An arginine stands on a strand of the human Intersectin-1 PH domain, with an aspartate on one side and a valine on the other. It belongs to a site that mixes lysines with hydrophobic and acidic residues, and the binder examined here is an antibody Fv that covers this site. Every structure and every change in binding described below comes from computation, not from measurement.

Target sequence: KFLHSGKLYKAKSNKELYGFLFNDFLLLTQITKPLGSSGTDKVFSPKSNLQYKMYKTPIFLNEVLVKLPTDPSGDEPIFHISHIDRVYTLRAESINERTAWVQKIKAASE

Starting Fv: VH: EVQLVESGGGLVQPGGSLRLSCAASGFTFSNATMNWVRQAPGKGLEWVGQIKSKLYFSTTHYAESVKGRFTISRDDSKNSLYLQMNSLKTEDTAVYYCARETKLLKPGLYWGQGTTVTVSS VL: DIVMTQTPLSLSVTPGQPASISCKSSQSSDDDIDDDDLNWVLQKPGQSPQRLIYELDSRDSGVPDRFSGSGSGTDFTLKISRVEAEDVGVYYCMQDDDRWTFGQGTKLEIK

Folding the sequences together gives this model.
């Protein structure tokens, strides 16, 4: 059901996303900042009060191809998710995370 | 050879109704998100709304200027997209295009030739 | 709602000279237009619109390499390195998120 989650970034804009991978779809979200609680002077800030808003419509895995870039110049942890309406060029936090994302998405998309 | 052909435009009085059609070919219509875009005489392009594929429950979204008056529907068995326009206003006068965007196989933004709607008394 | 503002609204260019069109979104850094959602569309006289650039800087098939896109955050630019007579028309920036938003257009003419 739930398979993996973690930070992802849009490779071109560096927009921060948070991904939730399930067995049949991938949900990309953005972490929203708590409103009205800037936490400028707080002794303790709640760390688990993060809210997520959907970045795009869920990506159903039966319509997805996952690709690594042809790596001519670097060790950047970039991968591509090609969907019928959109290509997502994403950067994971590390090469190991990219491998995990690519393997799990491929396995879930069958 | 993606082709989109709009039809159903014409002259109608304010408050009237009109139904536009868009015949699609050259791609798997049932998998596509389809959009309506209009252009008033001498003006720029304005998005009217969209309808998602059946996988996304054919959900629709509309520009605020037409919400409540226009309804987008699709018939995947006929590869056809429709725009039902009710309570028409003079500011709805425009050329209406159906449009489809894809980033797979043959990336592109595909448009029909448009059909003209004139709302005047 | 996102508003996309183009400058200039009209542009007269001598053939062979460069041209540059700016597009600025109303959104702040928290709601910046995603680079993947930024497109450039050309409508030539008497024709339906056609896309030139998608995903900020990717050219559609058949689009000459004298067209290039760039930008980030809220500020985006289309450049034509050498304007030719066939480039006449109205250029729109376009965001294709869940809804589509067009700039007001920039009319390019040959001087």
């Amino acid at each position: 059901k739930f398979l993996h989650s973690g930070k992802l970034y849009k490779a071109k804009s560096n927009k921060e996303l948070y991904g939730f991978l399930f067995n049949d779809f991938l949900l990309l979200t953005q972490i929203t900042k708590p409103l009205g609680s800037s936490g400028t002077d707080k002794v303790f800030s709640p760390k688990s009060n993060l809210q997520y808003k959907m970045y795009k419509t869920p990506i159903f895995l039966n319509e997805v191809l996952v690709k690594l870039p042809t790596d001519p110049s670097g060790d950047e942890p970039i991968f591509h998710i090609s969907h019928i309406d959109r290509v997502y060029t994403l950067r994971a936090e590390s090469i190991n995370e990219r491998t995990a994302w690519v393997q799990k998405i491929k396995a879930a998309s069958e | 050879e993606v082709q989109l052909v709009e039809s159903g435009g014409g002259l109608v009085q304010p408050g009237g109704s009109l139904r536009l059609s868009c015949a699609a070919s050259g791609f798997t219509f049932s998998n596509a998100t389809m959009n309506w875009v209009r252009q008033a005489p001498g003006k720029g392009l304005e998005w009217v709304g969209q309808i998602k594929s059946k996988l996304y429950f054919s959900t629709t979204h509309y520009a605020e200027s037409v919400k409540g008056r226009f309804t987008i529907s699709r018939d995947d068995s006929k590869n056809s997209l429709y725009l039902q326009m009710n309570s028409l206003k003079t500011e709805d006068t425009a050329v209406y295009y159906c449009a489809r965007e894809t980033k797979l196989l043959k990336p592109g933004l595909y448009w029909g030739q448009g059909t003209t709607v004139t709302v005047s008394s | 709602d996102i508003v996309m503002t183009q400058t200039p609204l009209s542009l007269s260019v001598t053939p062979g000279q460069p041209a540059s069109i700016s597009c600025k979104s109303s959104q702040s850094s928290d709601d910046d237009i995603d680079d993947d959602d930024l497109n450039w569309v050309l409508q030539k006289p008497g024709q339906s619109p056609q896309r030139l650039i998608y995903e900020l800087d990717s050219r559609d098939s058949g689009v000459p390499d004298r067209f290039s896109g760039s930008g980030s955050g809220t500020d985006f630019t289309l450049k034509i390195s050498r304007v030719e007579a066939e480039d006449v028309g109205v250029y729109y920036c376009m965001q294709d998120d869940d809804r589509w938003t067009f700039g007001q257009g920039t009319k390019l003419e040959i001087k």

Numbering is sequential along each chain, and residues without a heavy-chain or light-chain label belong to the target. In the starting design, the first lead, acidic light-chain loops face K10, K12, K56 and that arginine, R86, while the heavy chain covers F60, E63, I84 and D85.

## Round 1: light-chain D32Y

The light-chain D32Y variant is predicted to bind about as tightly as the current lead. In CDR-L1, the aspartate's backbone hydrogen bond to K15 gives way to a ring lying against K15, L17, Q30 and Y55. Some heavy-chain packing on I84 and R86 disappears, perhaps offsetting the added surface. The edit is not kept.

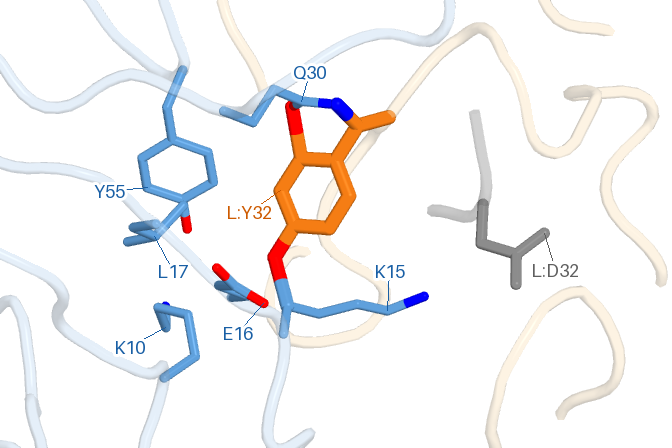
Light-chain D32Y, with the old binder laid onto the new pose, showing the old side chain in gray, the new in orange and target K15, L17, Q30 and Y55 in blue. Here and below, any dashes link polar atoms that lie close in one sampled model; only those that persist from model to model count as bonds in the text.

## Round 2: light-chain D34E

With light-chain D34E, predicted binding suffers, and the edit is dropped. The CDR-L1 aspartate nestles among K10, K15 and Y55 and hydrogen-bonds to Y55. The glutamate cannot be placed reliably, but since the charge is unchanged, its extra length is the likely problem.

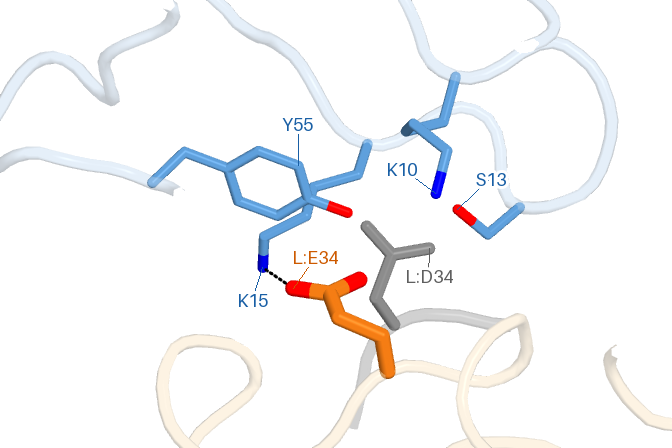
Light-chain D34E beside target K10, S13, K15 and Y55.

## Round 3: light-chain I33W and D96Q

Together, light-chain I33W and D96Q are expected to render the binder less potent, and neither is retained. Beforehand, the CDR-L1 isoleucine only grazes K15, and the backbone of the CDR-L3 aspartate hydrogen-bonds to R86. The new arrangement is too uncertain to interpret, and neither edit can be blamed alone.

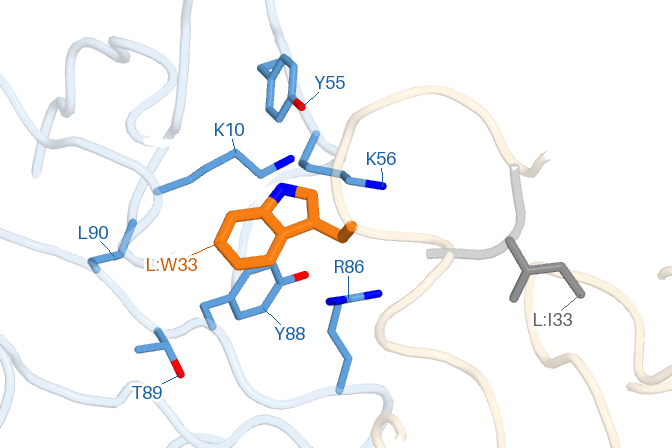
Light-chain I33W, with the old binder laid onto the new pose, among target residues including K10, Y55, K56 and R86.

## Round 4: heavy-chain T33H and light-chain D97W

Once heavy-chain T33H and light-chain D97W are made, modelled binding stays about level with the current lead. In CDR-H1, histidine exchanges a hydrogen bond to D85 for contact with I84. In CDR-L3, tryptophan gives up a salt bridge to K56 but rests against that lysine, and its backbone hydrogen-bonds to R86. Their separate effects are unknown, and both are set aside.

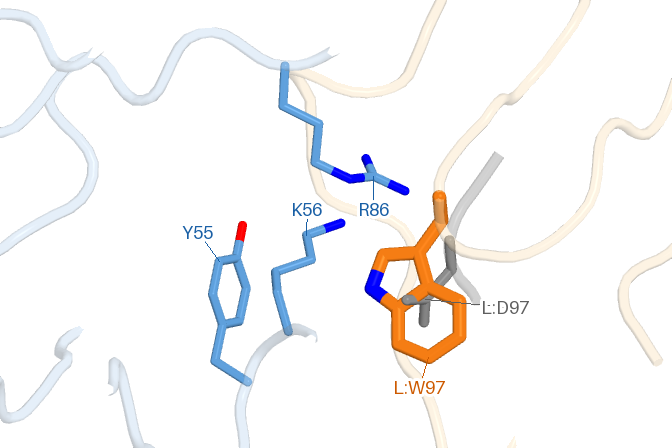
Light-chain D97W with target Y55, K56 and R86.

## Round 5: heavy-chain L104G

The heavy-chain L104G variant has about the same computed affinity as the current lead. Glycine removes the CDR-H3 side chain that touches I84, suggesting that this contact is dispensable here, although the variant's pose is uncertain. The leucine stays.

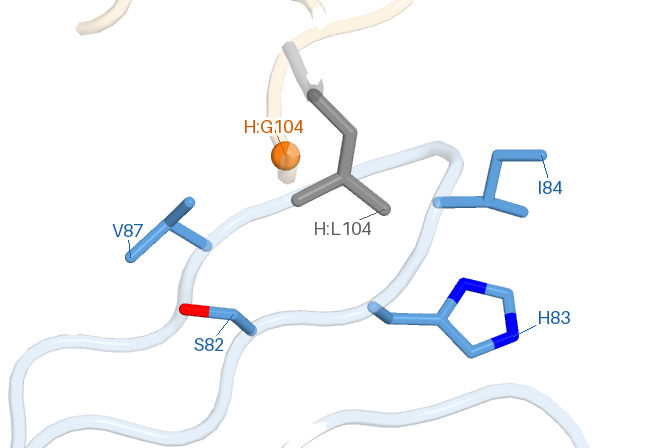
Heavy-chain L104G near target S82, H83, I84 and V87.

## Round 6: heavy-chain L55K

As for heavy-chain L55K, predicted binding is essentially unaffected. The CDR-H2 leucine touches F60 and E63, whereas lysine leaves F60 and forms a salt bridge with E63. The charge pair may simply repay the lost hydrophobic contact, and the current lead stands.

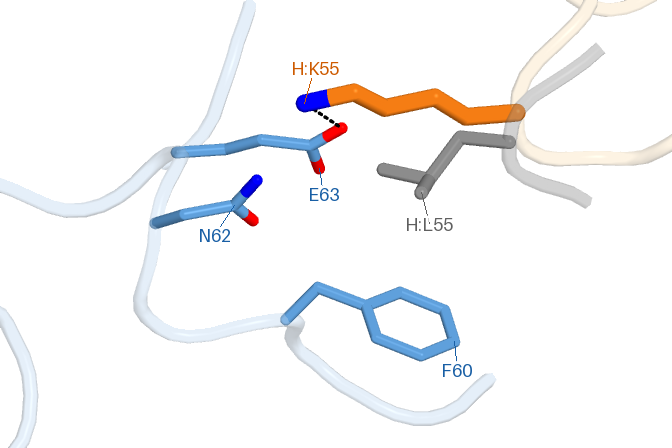
Heavy-chain L55K with target F60, N62 and E63.

## Round 7: light-chain S58Q

Light-chain S58Q is expected to leave the binder about equally potent and is not adopted. Serine and glutamine both merely brush K12 from CDR-L2, so the longer side chain apparently finds no useful partner.

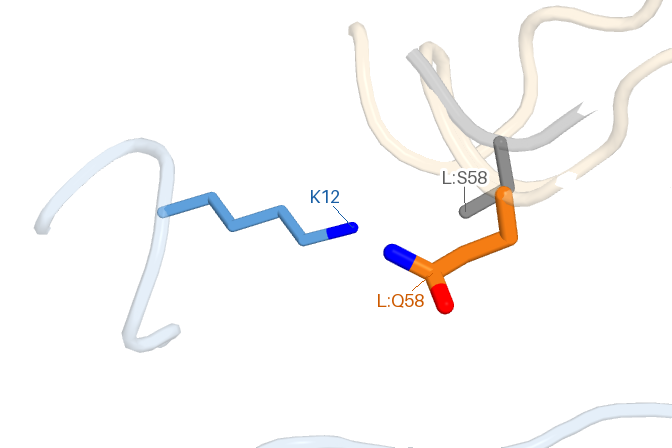
Light-chain S58Q beside target K12.

## Round 8: heavy-chain K103Y

Once heavy-chain K103Y is made, the modelled interaction is greatly strengthened. The CDR-H3 lysine holds its positive charge close to that of R86. Tyrosine instead lies across D85, R86 and V87, and its backbone hydrogen-bonds to the backbone of I84. The gain plausibly combines relief from repulsion with the fit of a flat ring against arginine and valine. This variant becomes the current lead.

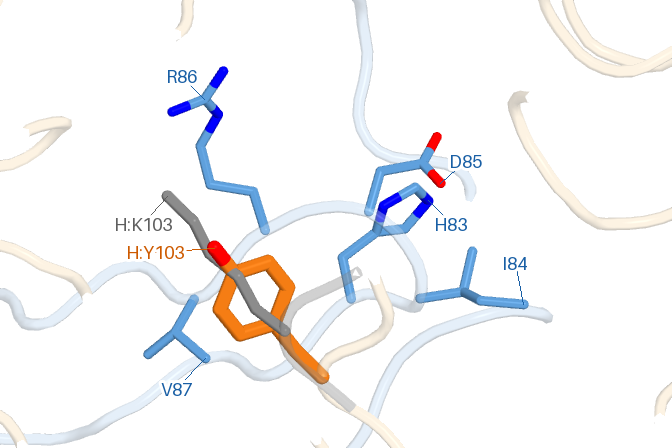
Heavy-chain K103Y with target H83, I84, D85, R86 and V87.

## Round 9: light-chain S29E

The light-chain S29E variant is predicted to bind about as tightly as the current lead. Neither residue makes lasting contact with the target from this CDR-L1 position, so the added charge probably lies too far away to matter. The current lead is unchanged.

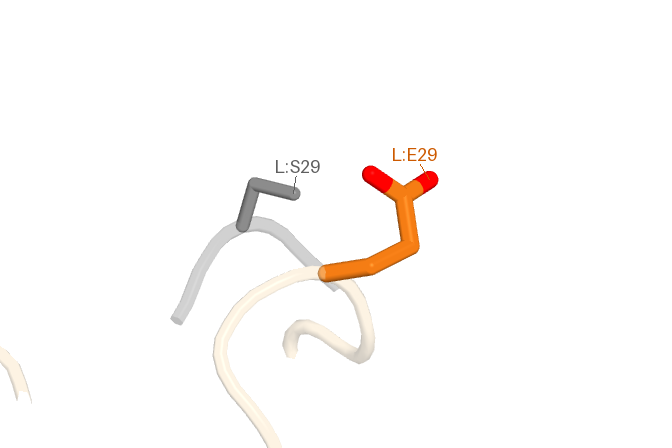
Light-chain S29E, with no target residue close enough to be drawn.

## Round 10: heavy-chain T33N

With heavy-chain T33N, computed binding suffers severely, and the edit is discarded. Both threonine and asparagine hydrogen-bond to D85 from CDR-H1, so that contact does not explain the loss. Elsewhere, heavy-chain Y56 loses its hold on H83, and heavy-chain L104 exchanges S82 for E63 and V64, which may signal a less favorable seating of the loops.

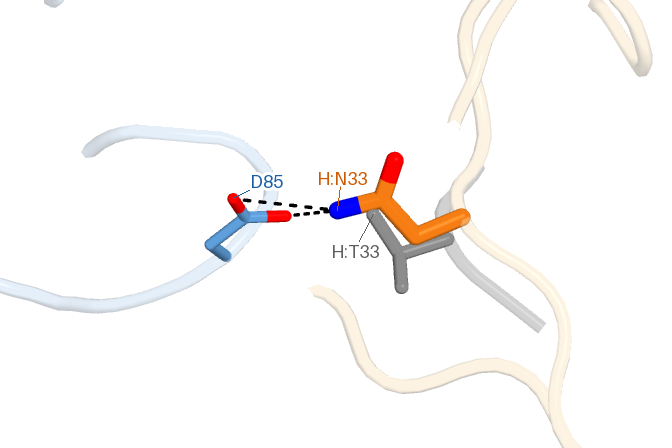
Heavy-chain T33N beside target D85.

## Round 11: heavy-chain Y103F

Heavy-chain Y103F is expected to leave potency about where it is. Phenylalanine preserves the backbone hydrogen bond with I84 and the contacts with D85, R86 and V87, implying that the hydroxyl contributes little. The current lead keeps its tyrosine.

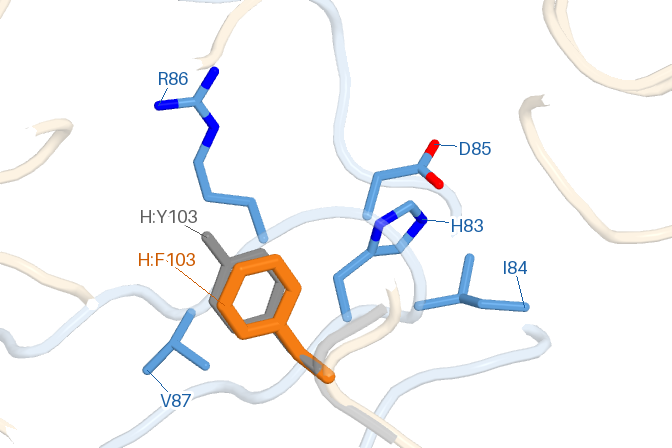
Heavy-chain Y103F with target H83, I84, D85, R86 and V87.

## Round 12: light-chain D34Y

Once light-chain D34Y is made, the predicted interaction is undermined. In the current lead, the aspartate forms a salt bridge with K10 and a hydrogen bond with Y55. Tyrosine loses both, though it leans on K15 and Y55 and hydrogen-bonds to Q30. Since glutamate also fares worse, this spot seems to favor a short side chain able to hydrogen-bond to Y55. The aspartate remains.

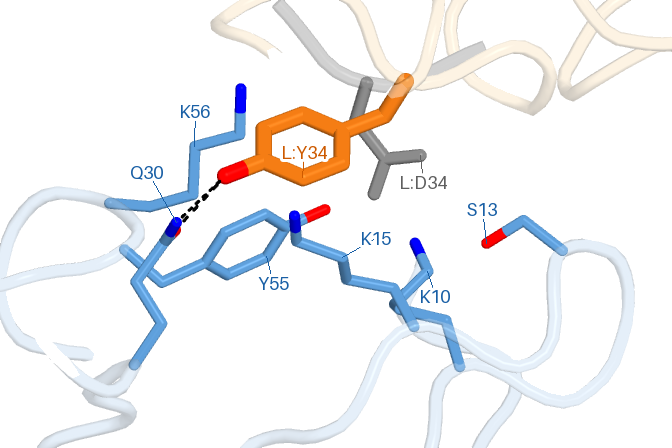
Light-chain D34Y among target K10, K15, Q30 and Y55.

## Round 13: light-chain S29E and D35I

The variant carrying light-chain S29E and D35I is predicted to bind more tightly than the current lead. The glutamate still has no stable partner, while the isoleucine, also in CDR-L1, stays against S13 without the aspartate's hydrogen bond. Because light-chain S29E alone makes little difference, the isoleucine is the likelier cause, though the two may cooperate. The contacts offer no clear explanation, but a nonpolar group may be cheaper to shield from water than a carboxylate. Both edits are carried forward.

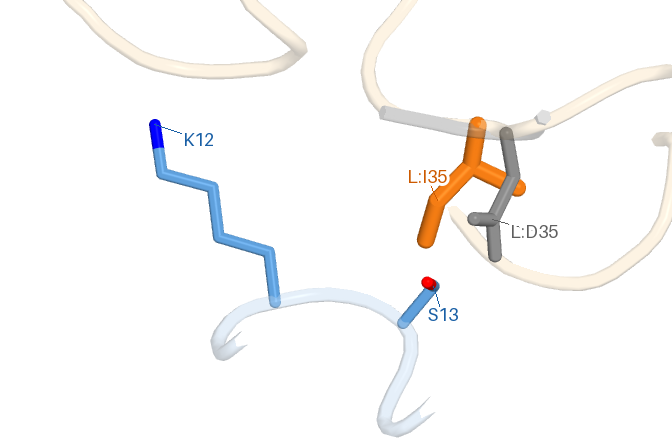
Light-chain D35I beside target K12 and S13.

## Round 14: heavy-chain L55I

In the case of heavy-chain L55I, modelled binding is essentially unaffected. Both isomers rest against F60, which appears indifferent to where the side chain branches. The leucine is retained.

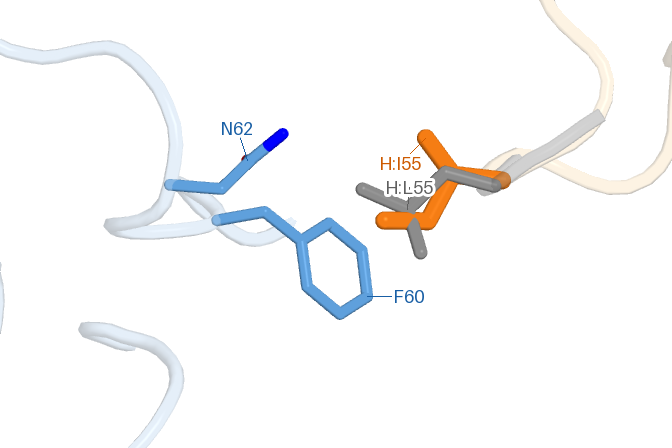
Heavy-chain L55I with target F60 and N62.

## Round 15: heavy-chain L105R

Heavy-chain L105R may render the binder slightly more potent, according to the prediction. The CDR-H3 leucine has no consistent contact with the target, whereas arginine reaches E63 and forms a salt bridge. Light-chain D97 meanwhile loses a salt bridge to R86, which could limit the benefit. The edit is kept.

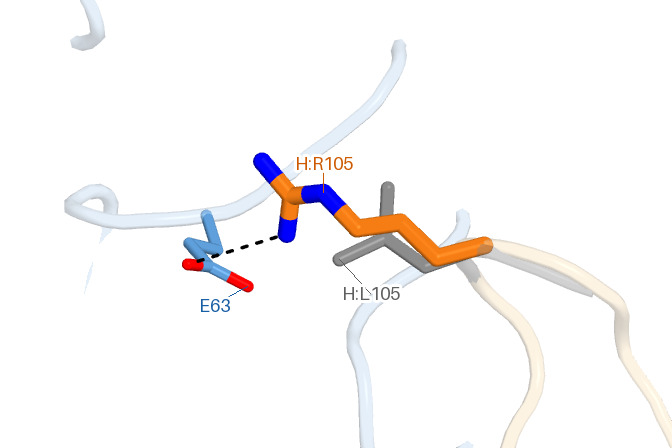
Heavy-chain L105R beside target E63.

## The resulting design

The best design combines heavy-chain K103Y and L105R with light-chain S29E and D35I. It is predicted to bind far better than the starting Fv, and its interface is modelled with moderate confidence.

Final Fv: VH: EVQLVESGGGLVQPGGSLRLSCAASGFTFSNATMNWVRQAPGKGLEWVGQIKSKLYFSTTHYAESVKGRFTISRDDSKNSLYLQMNSLKTEDTAVYYCARETYLRKPGLYWGQGTTVTVSS VL: DIVMTQTPLSLSVTPGQPASISCKSSQSEDDDIDIDDLNWVLQKPGQSPQRLIYELDSRDSGVPDRFSGSGSGTDFTLKISRVEAEDVGVYYCMQDDDRWTFGQGTKLEIK

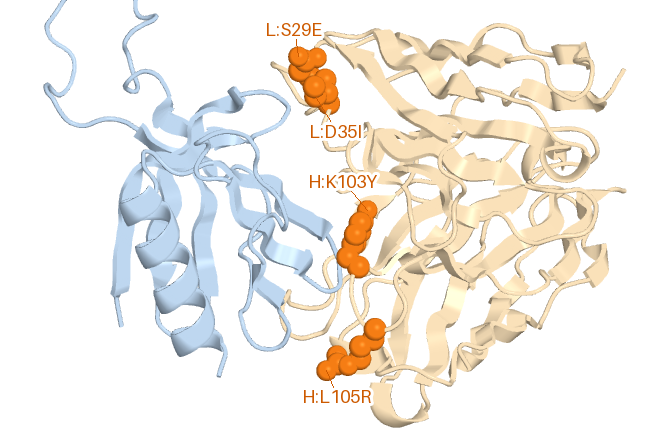
The whole final complex, with the target in pale blue, the binder in pale orange and side chains that differ from the start as orange spheres.

The predictions favor, above all, an uncharged aromatic residue at heavy-chain position 103, lying across D85, R86 and V87. Around it, they support threonine at heavy-chain 33 facing D85 and, more modestly, arginine at heavy-chain 105 facing E63. Heavy-chain Y56, never varied, supplies a ring against F60, while heavy-chain positions 55 and 104 tolerate the replacements tried.

Toward the basic part of the site, the models retain light-chain acids: light-chain D36 pairs with K10, light-chain D37 with K56 and R86, and light-chain E55 and D57 with K12, although none of these is tested by an edit. Light-chain position 34 favors aspartate beside Y55, whereas light-chain 35, against uncharged S13, appears to prefer isoleucine. The predictions argue against lysine beside R86, asparagine at heavy-chain 33, larger side chains at light-chain 34, and the combination of light-chain I33W and D96Q.